Researcher: The target is a DUF7344 domain-containing protein from Natrialbaceae: MKYGVSMKPQTENPNDGETPSVASTDLFVAFSAERRQHALAYLAQKPAAIPLGDLAEYLTLVEGDPSYDRYERVLTDLYHNHVPKLVDAGIVTYERETELVALSVTRRVLSPYLQLAELETVSSASND

The starting antibody Fv, with heavy (HC) and light (LC) chains each numbered sequentially, is: VH: QITLKESGPTLVKPTQTLTLTCTFSGFSPSIDPPMDSWIRQPPGKALEWLASIFGTDYKGYNPSLKSRLTVTKDTSKNQVVLTMTNMDPVDTATYYCARAETLDNYYWGQGTLVTVSS VL: DIQMTQSPSSLSTSVGDRVTITCRASQDILENLAWYQQKPGKAPKLLIYDATSLQSGVASRFSGSGSGTDFTFTISSLQPEDVATYFCQQRRSSPWTFGQGTKLEIK

Predicted complex (target, then binder):
């Protein structure tokens, strides 16, 4: 009798230790810098994890006037600034031994933010 | 369109070093740094990723084979080269090269059968 | 390494039937899964990427679903030209690993 009702709580599934959802505030912070916006858009289109150097090369090409000096500056900024922020937010993983970076969220989680960033960043958002 | 073609020996003796070349031809409008990969398939078995080389010359290797593999590229010839040392009959397989530019732009060569036999 | 377990290993069915093949990853791979078709003596052909997205030029009878660890590939109405081996690939982390394949035949 006590049980015929919904007294059984919905117990956590045994696999409830899966990756937790990323808060919208973390996603807003992740998308608050133009370089992070382009980095996430690029990662969302890659079929596998990529080297941080390839991400830096892509960003250097997109930002214009590519040179080895700019590549090194982009790579350094990614490594010390942007990747740590994205890892802390639970949006990417970075493997030091392989130097590979990958999304740790589904592309569906990013899609609304990528769409909004493209609407706001139509080639003029560089001053952010 | 990008076309890929594998070339190299089709018969190798045990202990010898295999060298395979993937030659790229054609055009892609993409500016993305590509990932070029070598994948093999033993007869009747699953595909096995061997190595990849990226636009910045970063190289990744299957850990189970890493000590035997070297991948390089020659951009002037549009080629990616795989070297695999100490070949054994269990390494008999069809060897493929592949290029990935995006989720949607993924190209495979036709493959080359390499037989390792005394 | 992420292991990909595919079932069934082989399947024999009739033209027009619905075909379902499953793939299970040993770890969460989000939606980083591809499905391939391979005919004898040919290179693999990508059918579905990102678990559910149909590759350009691939017939609409092919579809994929799932996320996390459990994935399903479906042919809604089997055609004679669909006789092949089908397999999944995880693209979440290196080494990139493949399922062992499902050989599909027509009765």
């Amino acid at each position: 009798m006590k049980y015929g009702v919904s007294m059984k709580p919905q117990t956590e599934n045994p696999n409830d230790g899966e990756t937790p959802s990323v808060a919208s505030t973390d996603l807003f912070v992740a998308f608050s810098a133009e370089r992070r916006q382009h980095a996430l858009a690029y990662l969302a289109q890659k079929p596998a994890a990529i080297p941080l150097g390839d991400l830096a090369e892509y960003l250097t090409l997109v930002e214009g006037d590519p040179s080895y000096d700019r590549y090194e500056r982009v790579l350094t900024d990614l490594y010390h600034n942007h990747v740590p922020k994205l890892v802390d937010a639970g949006i990417v993983t970075y493997e030091r031994e392989t130097e590979l970076v990958a999304l740790s969220v589904t592309r569906r989680v990013l899609s609304p933010y990528l769409q909004l960033a493209e609407l706001e960043t139509v080639s003029s958002a560089s001053n952010d | 369109q990008i076309t890929l073609k594998e070339s190299g020996p089709t018969l190798v003796k045990p202990t010898q070093t295999l060298t395979l070349t993937c030659t790229f031809s054609g055009f892609s409008p993409s500016i993305d740094p590509p990932m070029d990969s070598w994948i093999r398939q033993p007869p009747g078995k699953a595909l096995e990723w061997l190595a990849s080389i990226f636009g910045t010359d970063y190289k990744g290797y299957n850990p189970s084979l890493k000590s035997r593999l070297t991948v390089t590229k020659d951009t002037s010839k549009n080629q990616v080269v795989l070297t695999m040392t100490n070949m054994d009959p269990v390494d008999t397989a069809t060897y493929y090269c592949a290029r990935a530019e995006t989720l949607d732009n993924y190209y495979w060569g036709q493959g080359t059968l390499v037989t390792v036999s005394s | 390494d992420i292991q990909m377990t595919q079932s069934p290993s082989s399947l024999s069915t009739s033209v027009g039937d619905r075909v379902t093949i499953t793939c299970r990853a040993s770890q969460d791979i989000l939606e980083n899964l591809a499905w391939y078709q391979q005919k004898p003596g040919k290179a693999p052909k990508l059918l579905i990427y990102d678990a559910t997205s149909l590759q350009s030029g691939v017939a609409s009878r092919f579809s994929g679903s799932g996320s996390g660890t459990d994935f399903t590939f479906t042919i809604s109405s089997l055609q004679p030209e669909d006789v092949a081996t089908y397999f999944c690939q995880q693209r979440r982390s290196s080494p990139w690993t493949f399922g062992q394949g499902t050989k599909l035949e027509i009765k």

Modeller: All structures and binding effects here come from computation rather than measurement.

Researcher: What does HC L103->F do? This CDR-H3 leucine touches target Q45, K46, P47 and R107, with a backbone hydrogen bond to Q45.

Modeller: Predicted binding is reduced. No reliable pose emerges, but a rigid ring may fit here less easily than leucine.

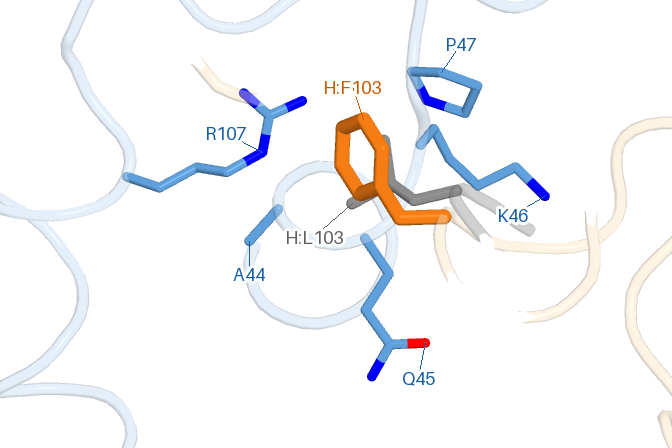
HC L103->F near target Q45, K46, P47 and R107, with the old side chain gray, the new orange and target residues blue. Here and below, any dashes link polar atoms that lie close in one sampled model; only those that persist from model to model count as bonds in the text.

Researcher: And HC F54->K, in CDR-H2, where the ring rests against target P51 and D54?

Modeller: It ranks far worse than the start. Its placement is uncertain; lysine probably cannot replace the ring's broad nonpolar surface, even with an acid nearby.

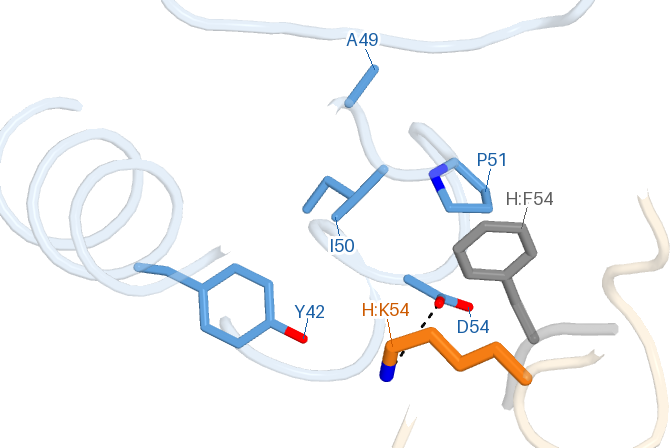
HC F54->K beside target I50, P51 and D54.

Researcher: LC W96->Y changes a CDR-L3 residue lying against target A48 and A49. How does it fare?

Modeller: Computed binding goes up, making this the best design so far. Tyrosine touches only target A48. The smaller ring may settle more comfortably, though the contacts alone do not explain the gain.

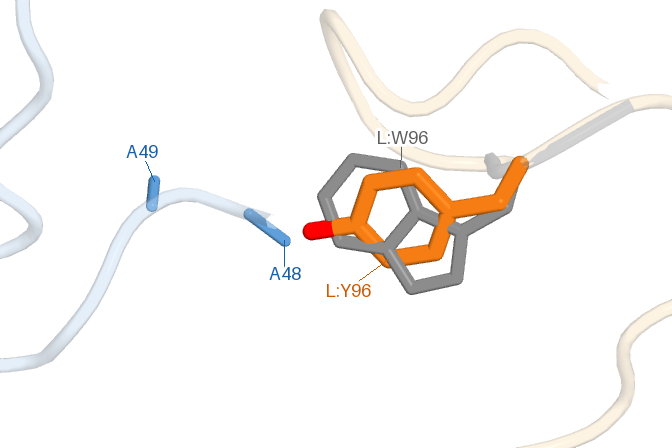
LC W96->Y by target A48 and A49, with the old binder overlaid on the new pose.

Researcher: What about HC Y58->G? That CDR-H2 tyrosine covers target P51, T98 and L100.

Modeller: This is a much poorer predicted binder, with no dependable pose. Glycine removes the packing surface and may also loosen the loop.

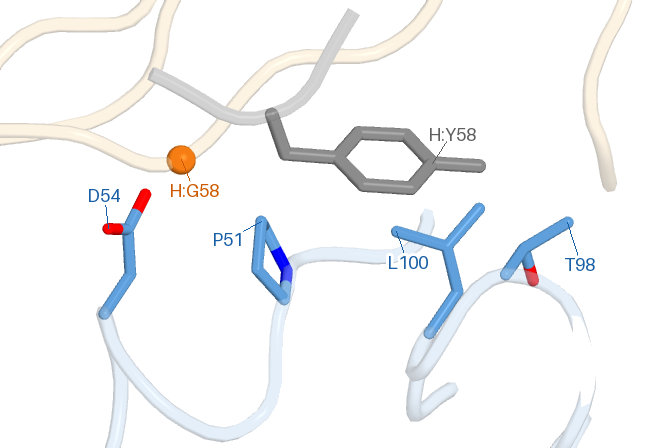
HC Y58->G near target P51, T98 and L100.

Researcher: Take HC F54->M + LC L54->F. The HC phenylalanine now contacts target I50 and P51, while the CDR-L2 leucine only grazes target A125 and N127.

Modeller: Predicted binding falls sharply, and the complex cannot be placed with confidence. Losing the HC ring is a plausible cause, but the LC substitution could contribute.

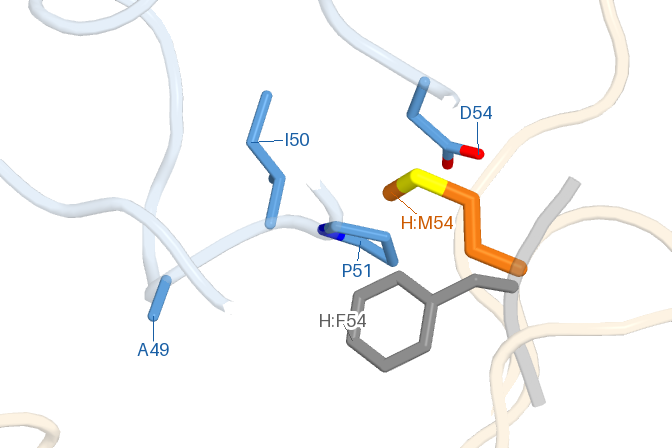
HC F54->M near target I50 and P51, with the variant overlaid on the earlier design's pose.

Researcher: How about HC I31->L + HC T56->Q? The CDR-H1 isoleucine touches target Y58. The CDR-H2 threonine sits against target G53 and D54, hydrogen-bonding to D54 through backbone and side chain.

Modeller: The pair ranks far worse and yields no trustworthy pose. Losing the short hydroxyl side chain may matter, as may leucine's different branching; the effects cannot be separated.

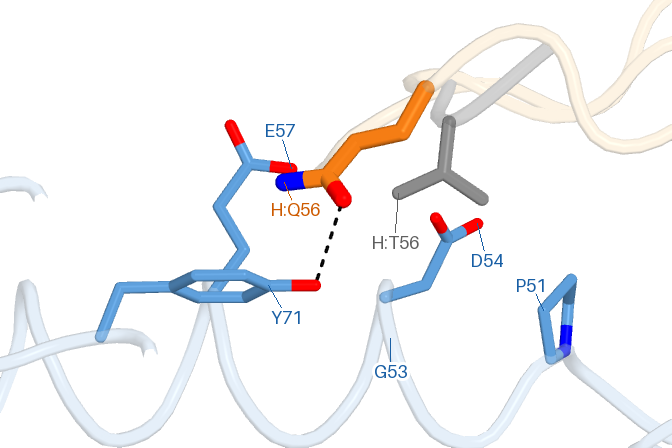
HC T56->Q beside target G53, D54 and E57.

Researcher: What happens with LC R91->L, where the CDR-L3 arginine leans on target P47?

Modeller: Predicted binding is improved, and the substitution is kept alongside LC Y96. Leucine still touches target P47, and HC M35 now reaches target A48. A compact, uncharged side chain probably suits this nonpolar patch better.

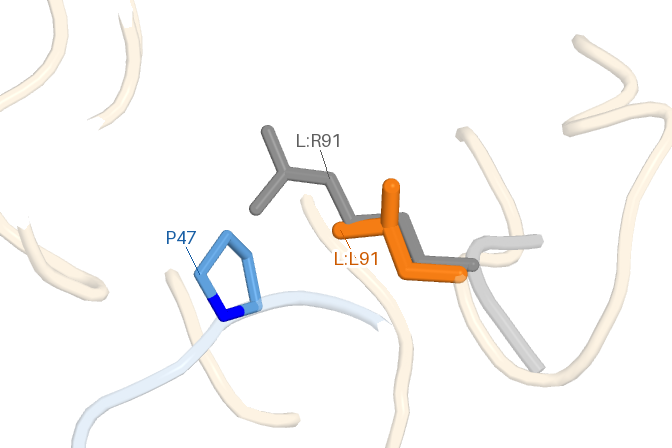
LC R91->L next to target P47.

Researcher: And HC F54->V alone, replacing the ring against target I50 and P51?

Modeller: Computed binding goes down steeply. The pose is unresolved, but valine's result suggests that being hydrophobic is insufficient here without phenylalanine's size and flat shape.

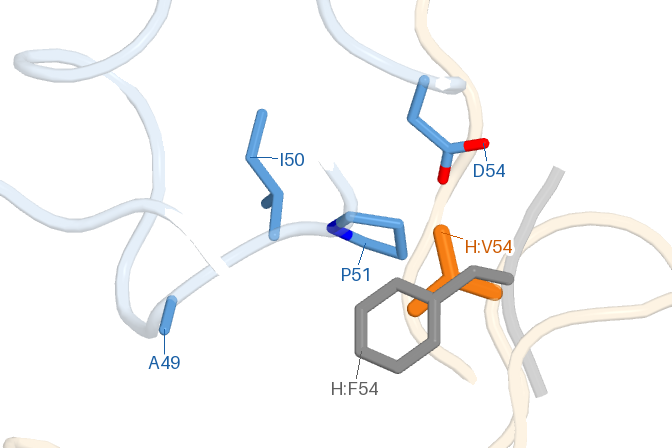
HC F54->V beside target I50 and P51.

Researcher: Consider HC T56->S + HC T102->L. The first threonine contacts target G53 and hydrogen-bonds to target D54; the second, in CDR-H3, just brushes target Q45 and P47.

Modeller: This ranks better and becomes the best design so far. Serine keeps the hydrogen bonds, leucine nestles against target Y42 and Q45, and HC P33 gains contact with target Y58. Added packing with preserved polar bonds could explain it, though neither substitution is assessed alone.

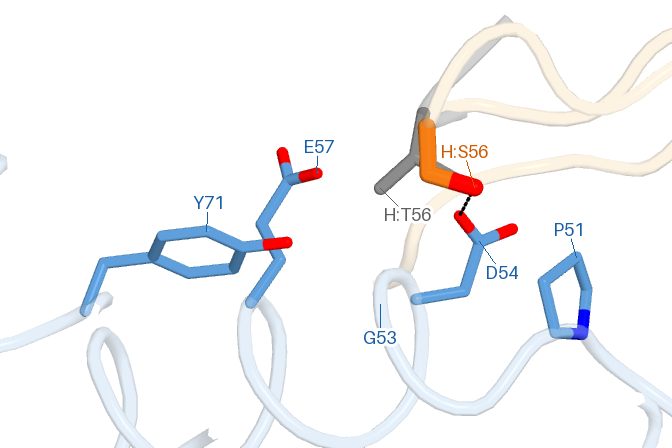
HC T56->S near target G53 and D54.

Researcher: What does LC L91->M do to a design whose leucine rests on target P47?

Modeller: Predicted binding is essentially unchanged, so leucine stays. Methionine touches target P47 and A48, and HC L102 reaches target Y58, but HC L103 loses its packing and backbone bond with target Q45. These shifts may cancel.

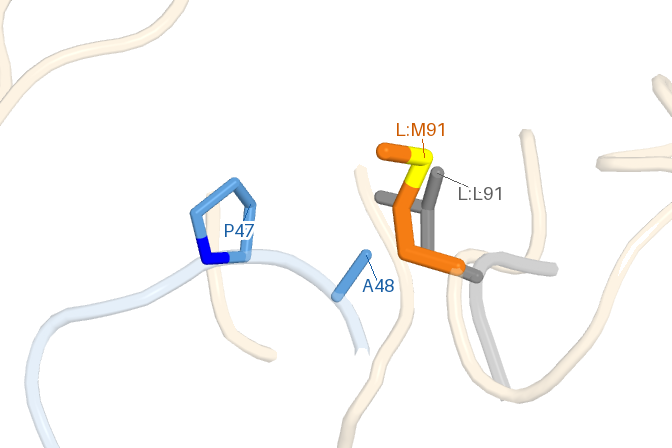
LC L91->M beside target P47 and A48.

Researcher: And HC F54->R + LC D50->Q? The phenylalanine lies on target I50 and P51, and the CDR-L2 aspartate forms a salt bridge with target R107.

Modeller: That makes a far poorer predicted binder. Arginine retains those contacts and pairs with target D54, but sits near the positive target K46, while HC P33 loses its backbone bond to that lysine. Glutamine touches target R107 without the salt bridge. Repulsion and lost pairing may both outweigh new hydrogen bonds elsewhere.

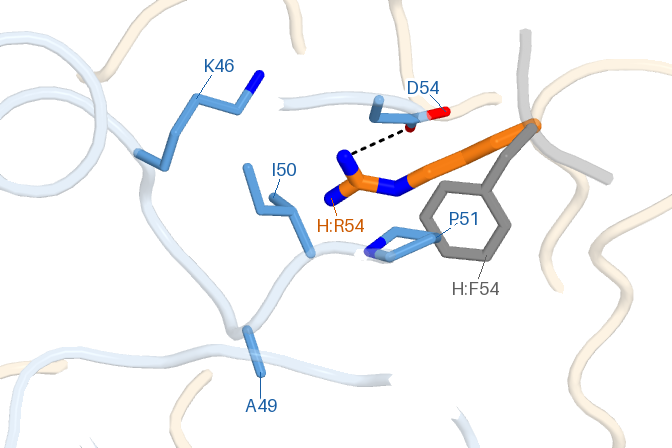
HC F54->R among target K46, I50, P51 and D54.

Researcher: What about HC P33->V in CDR-H1? Proline contacts target D54, E57 and Y58, and its backbone bonds to target K46.

Modeller: It ranks about the same and is not kept. Valine holds on to target K46 and D54 and adds a backbone bond to target Y42, but leaves target E57 and Y58. New hydrogen bonding perhaps offsets lost packing.

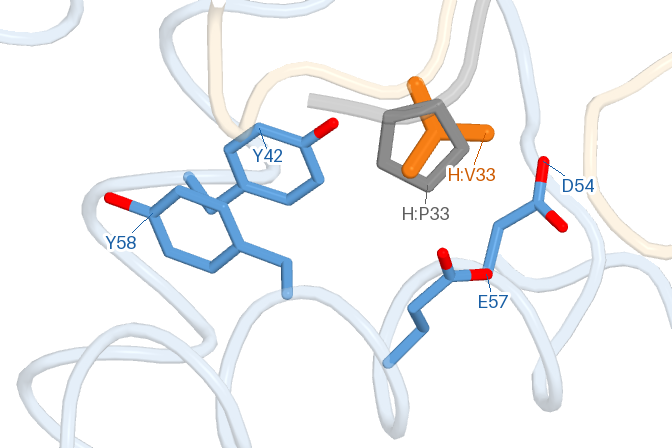
HC P33->V near target Y42, D54, E57 and Y58.

Researcher: How does HC Y58->H fare, replacing the tyrosine over target P51, T98 and L100?

Modeller: Computed binding holds roughly steady, and tyrosine remains. Histidine touches target P51 and hydrogen-bonds to the backbone of target T98. Set beside the glycine result, this suggests that a ring against P51 is what counts.

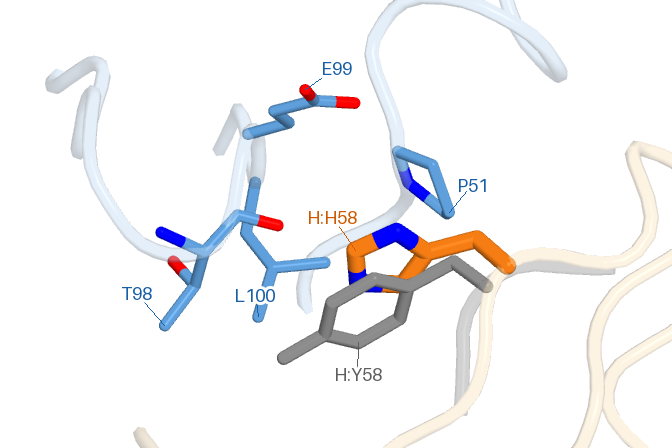
HC Y58->H beside target P51, T98 and L100.

Researcher: Take HC G55->K + HC S56->K. Both old residues hydrogen-bond to target D54, and serine also touches target G53.

Modeller: The ranking hardly moves, so neither is carried forward. Both lysines form salt bridges with target E57 instead, and HC K56 touches target Y71. HC Y58 shifts from target T98 to E99. Charge pairing on this acidic helix apparently compensates for the lost bonds.

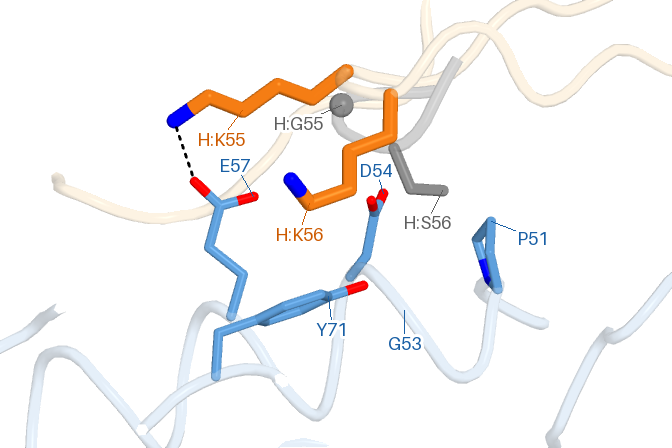
HC G55->K + HC S56->K near target D54, E57 and Y71.

Researcher: And LC L91->R + LC Y96->F, where leucine meets target P47 and tyrosine meets target A48?

Modeller: Predicted binding is greatly reduced. Both contacts persist, and arginine adds a backbone bond to target A48, so the contacts do not explain the drop. Arginine already ranks below leucine here, but losing the tyrosine hydroxyl may also cost something.

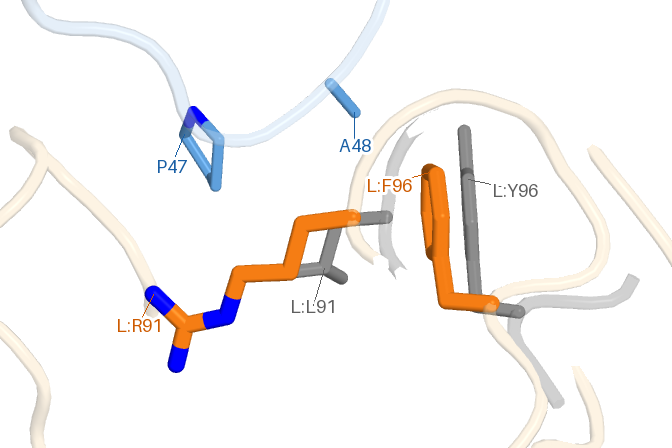
LC L91->R + LC Y96->F by target P47 and A48, with the old binder overlaid on the new pose.

Researcher: Which design is best overall?

Modeller: The one carrying HC T56->S + HC T102->L + LC R91->L + LC W96->Y. It ranks far better than the start, and its interface is confidently predicted: VH: QITLKESGPTLVKPTQTLTLTCTFSGFSPSIDPPMDSWIRQPPGKALEWLASIFGSDYKGYNPSLKSRLTVTKDTSKNQVVLTMTNMDPVDTATYYCARAELLDNYYWGQGTLVTVSS VL: DIQMTQSPSSLSTSVGDRVTITCRASQDILENLAWYQQKPGKAPKLLIYDATSLQSGVASRFSGSGSGTDFTFTISSLQPEDVATYFCQQLRSSPYTFGQGTKLEIK

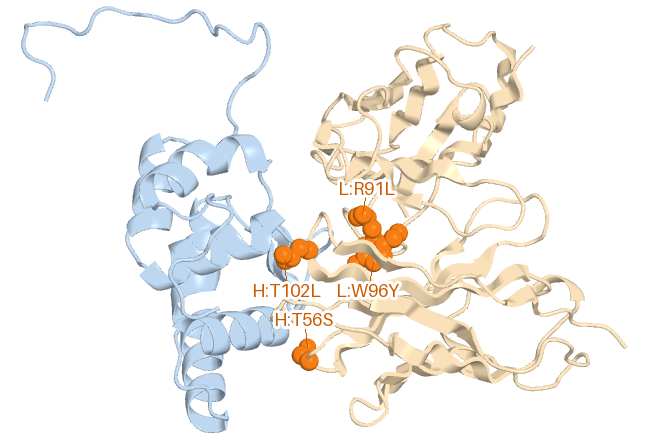
The whole final complex, with the target pale blue, the binder pale orange and side chains that differ from the start as orange spheres.

Researcher: What does this target want from a binder?

Modeller: The predictions favor close, largely nonpolar packing along the target loop from P47 to P51. That means phenylalanine at HC 54, a ring such as tyrosine or histidine at HC 58, leucine or methionine at LC 91, and tyrosine at LC 96. Near target Q45, they favor leucine at HC 103, and leucine at HC 102 in combination with serine at HC 56.

Polar contacts surround this patch. HC G55 and S56 hydrogen-bond to target D54, although paired lysines reaching target E57 do about as well. The modelled salt bridges join HC D32 to target K46, LC D50 to target R107 and LC E31 to target R108, though none is probed in isolation.

The predictions argue against replacing HC F54, since every design lacking it ranks far worse. They also disfavor glycine at HC 58, phenylalanine at HC 103 and arginine at LC 91.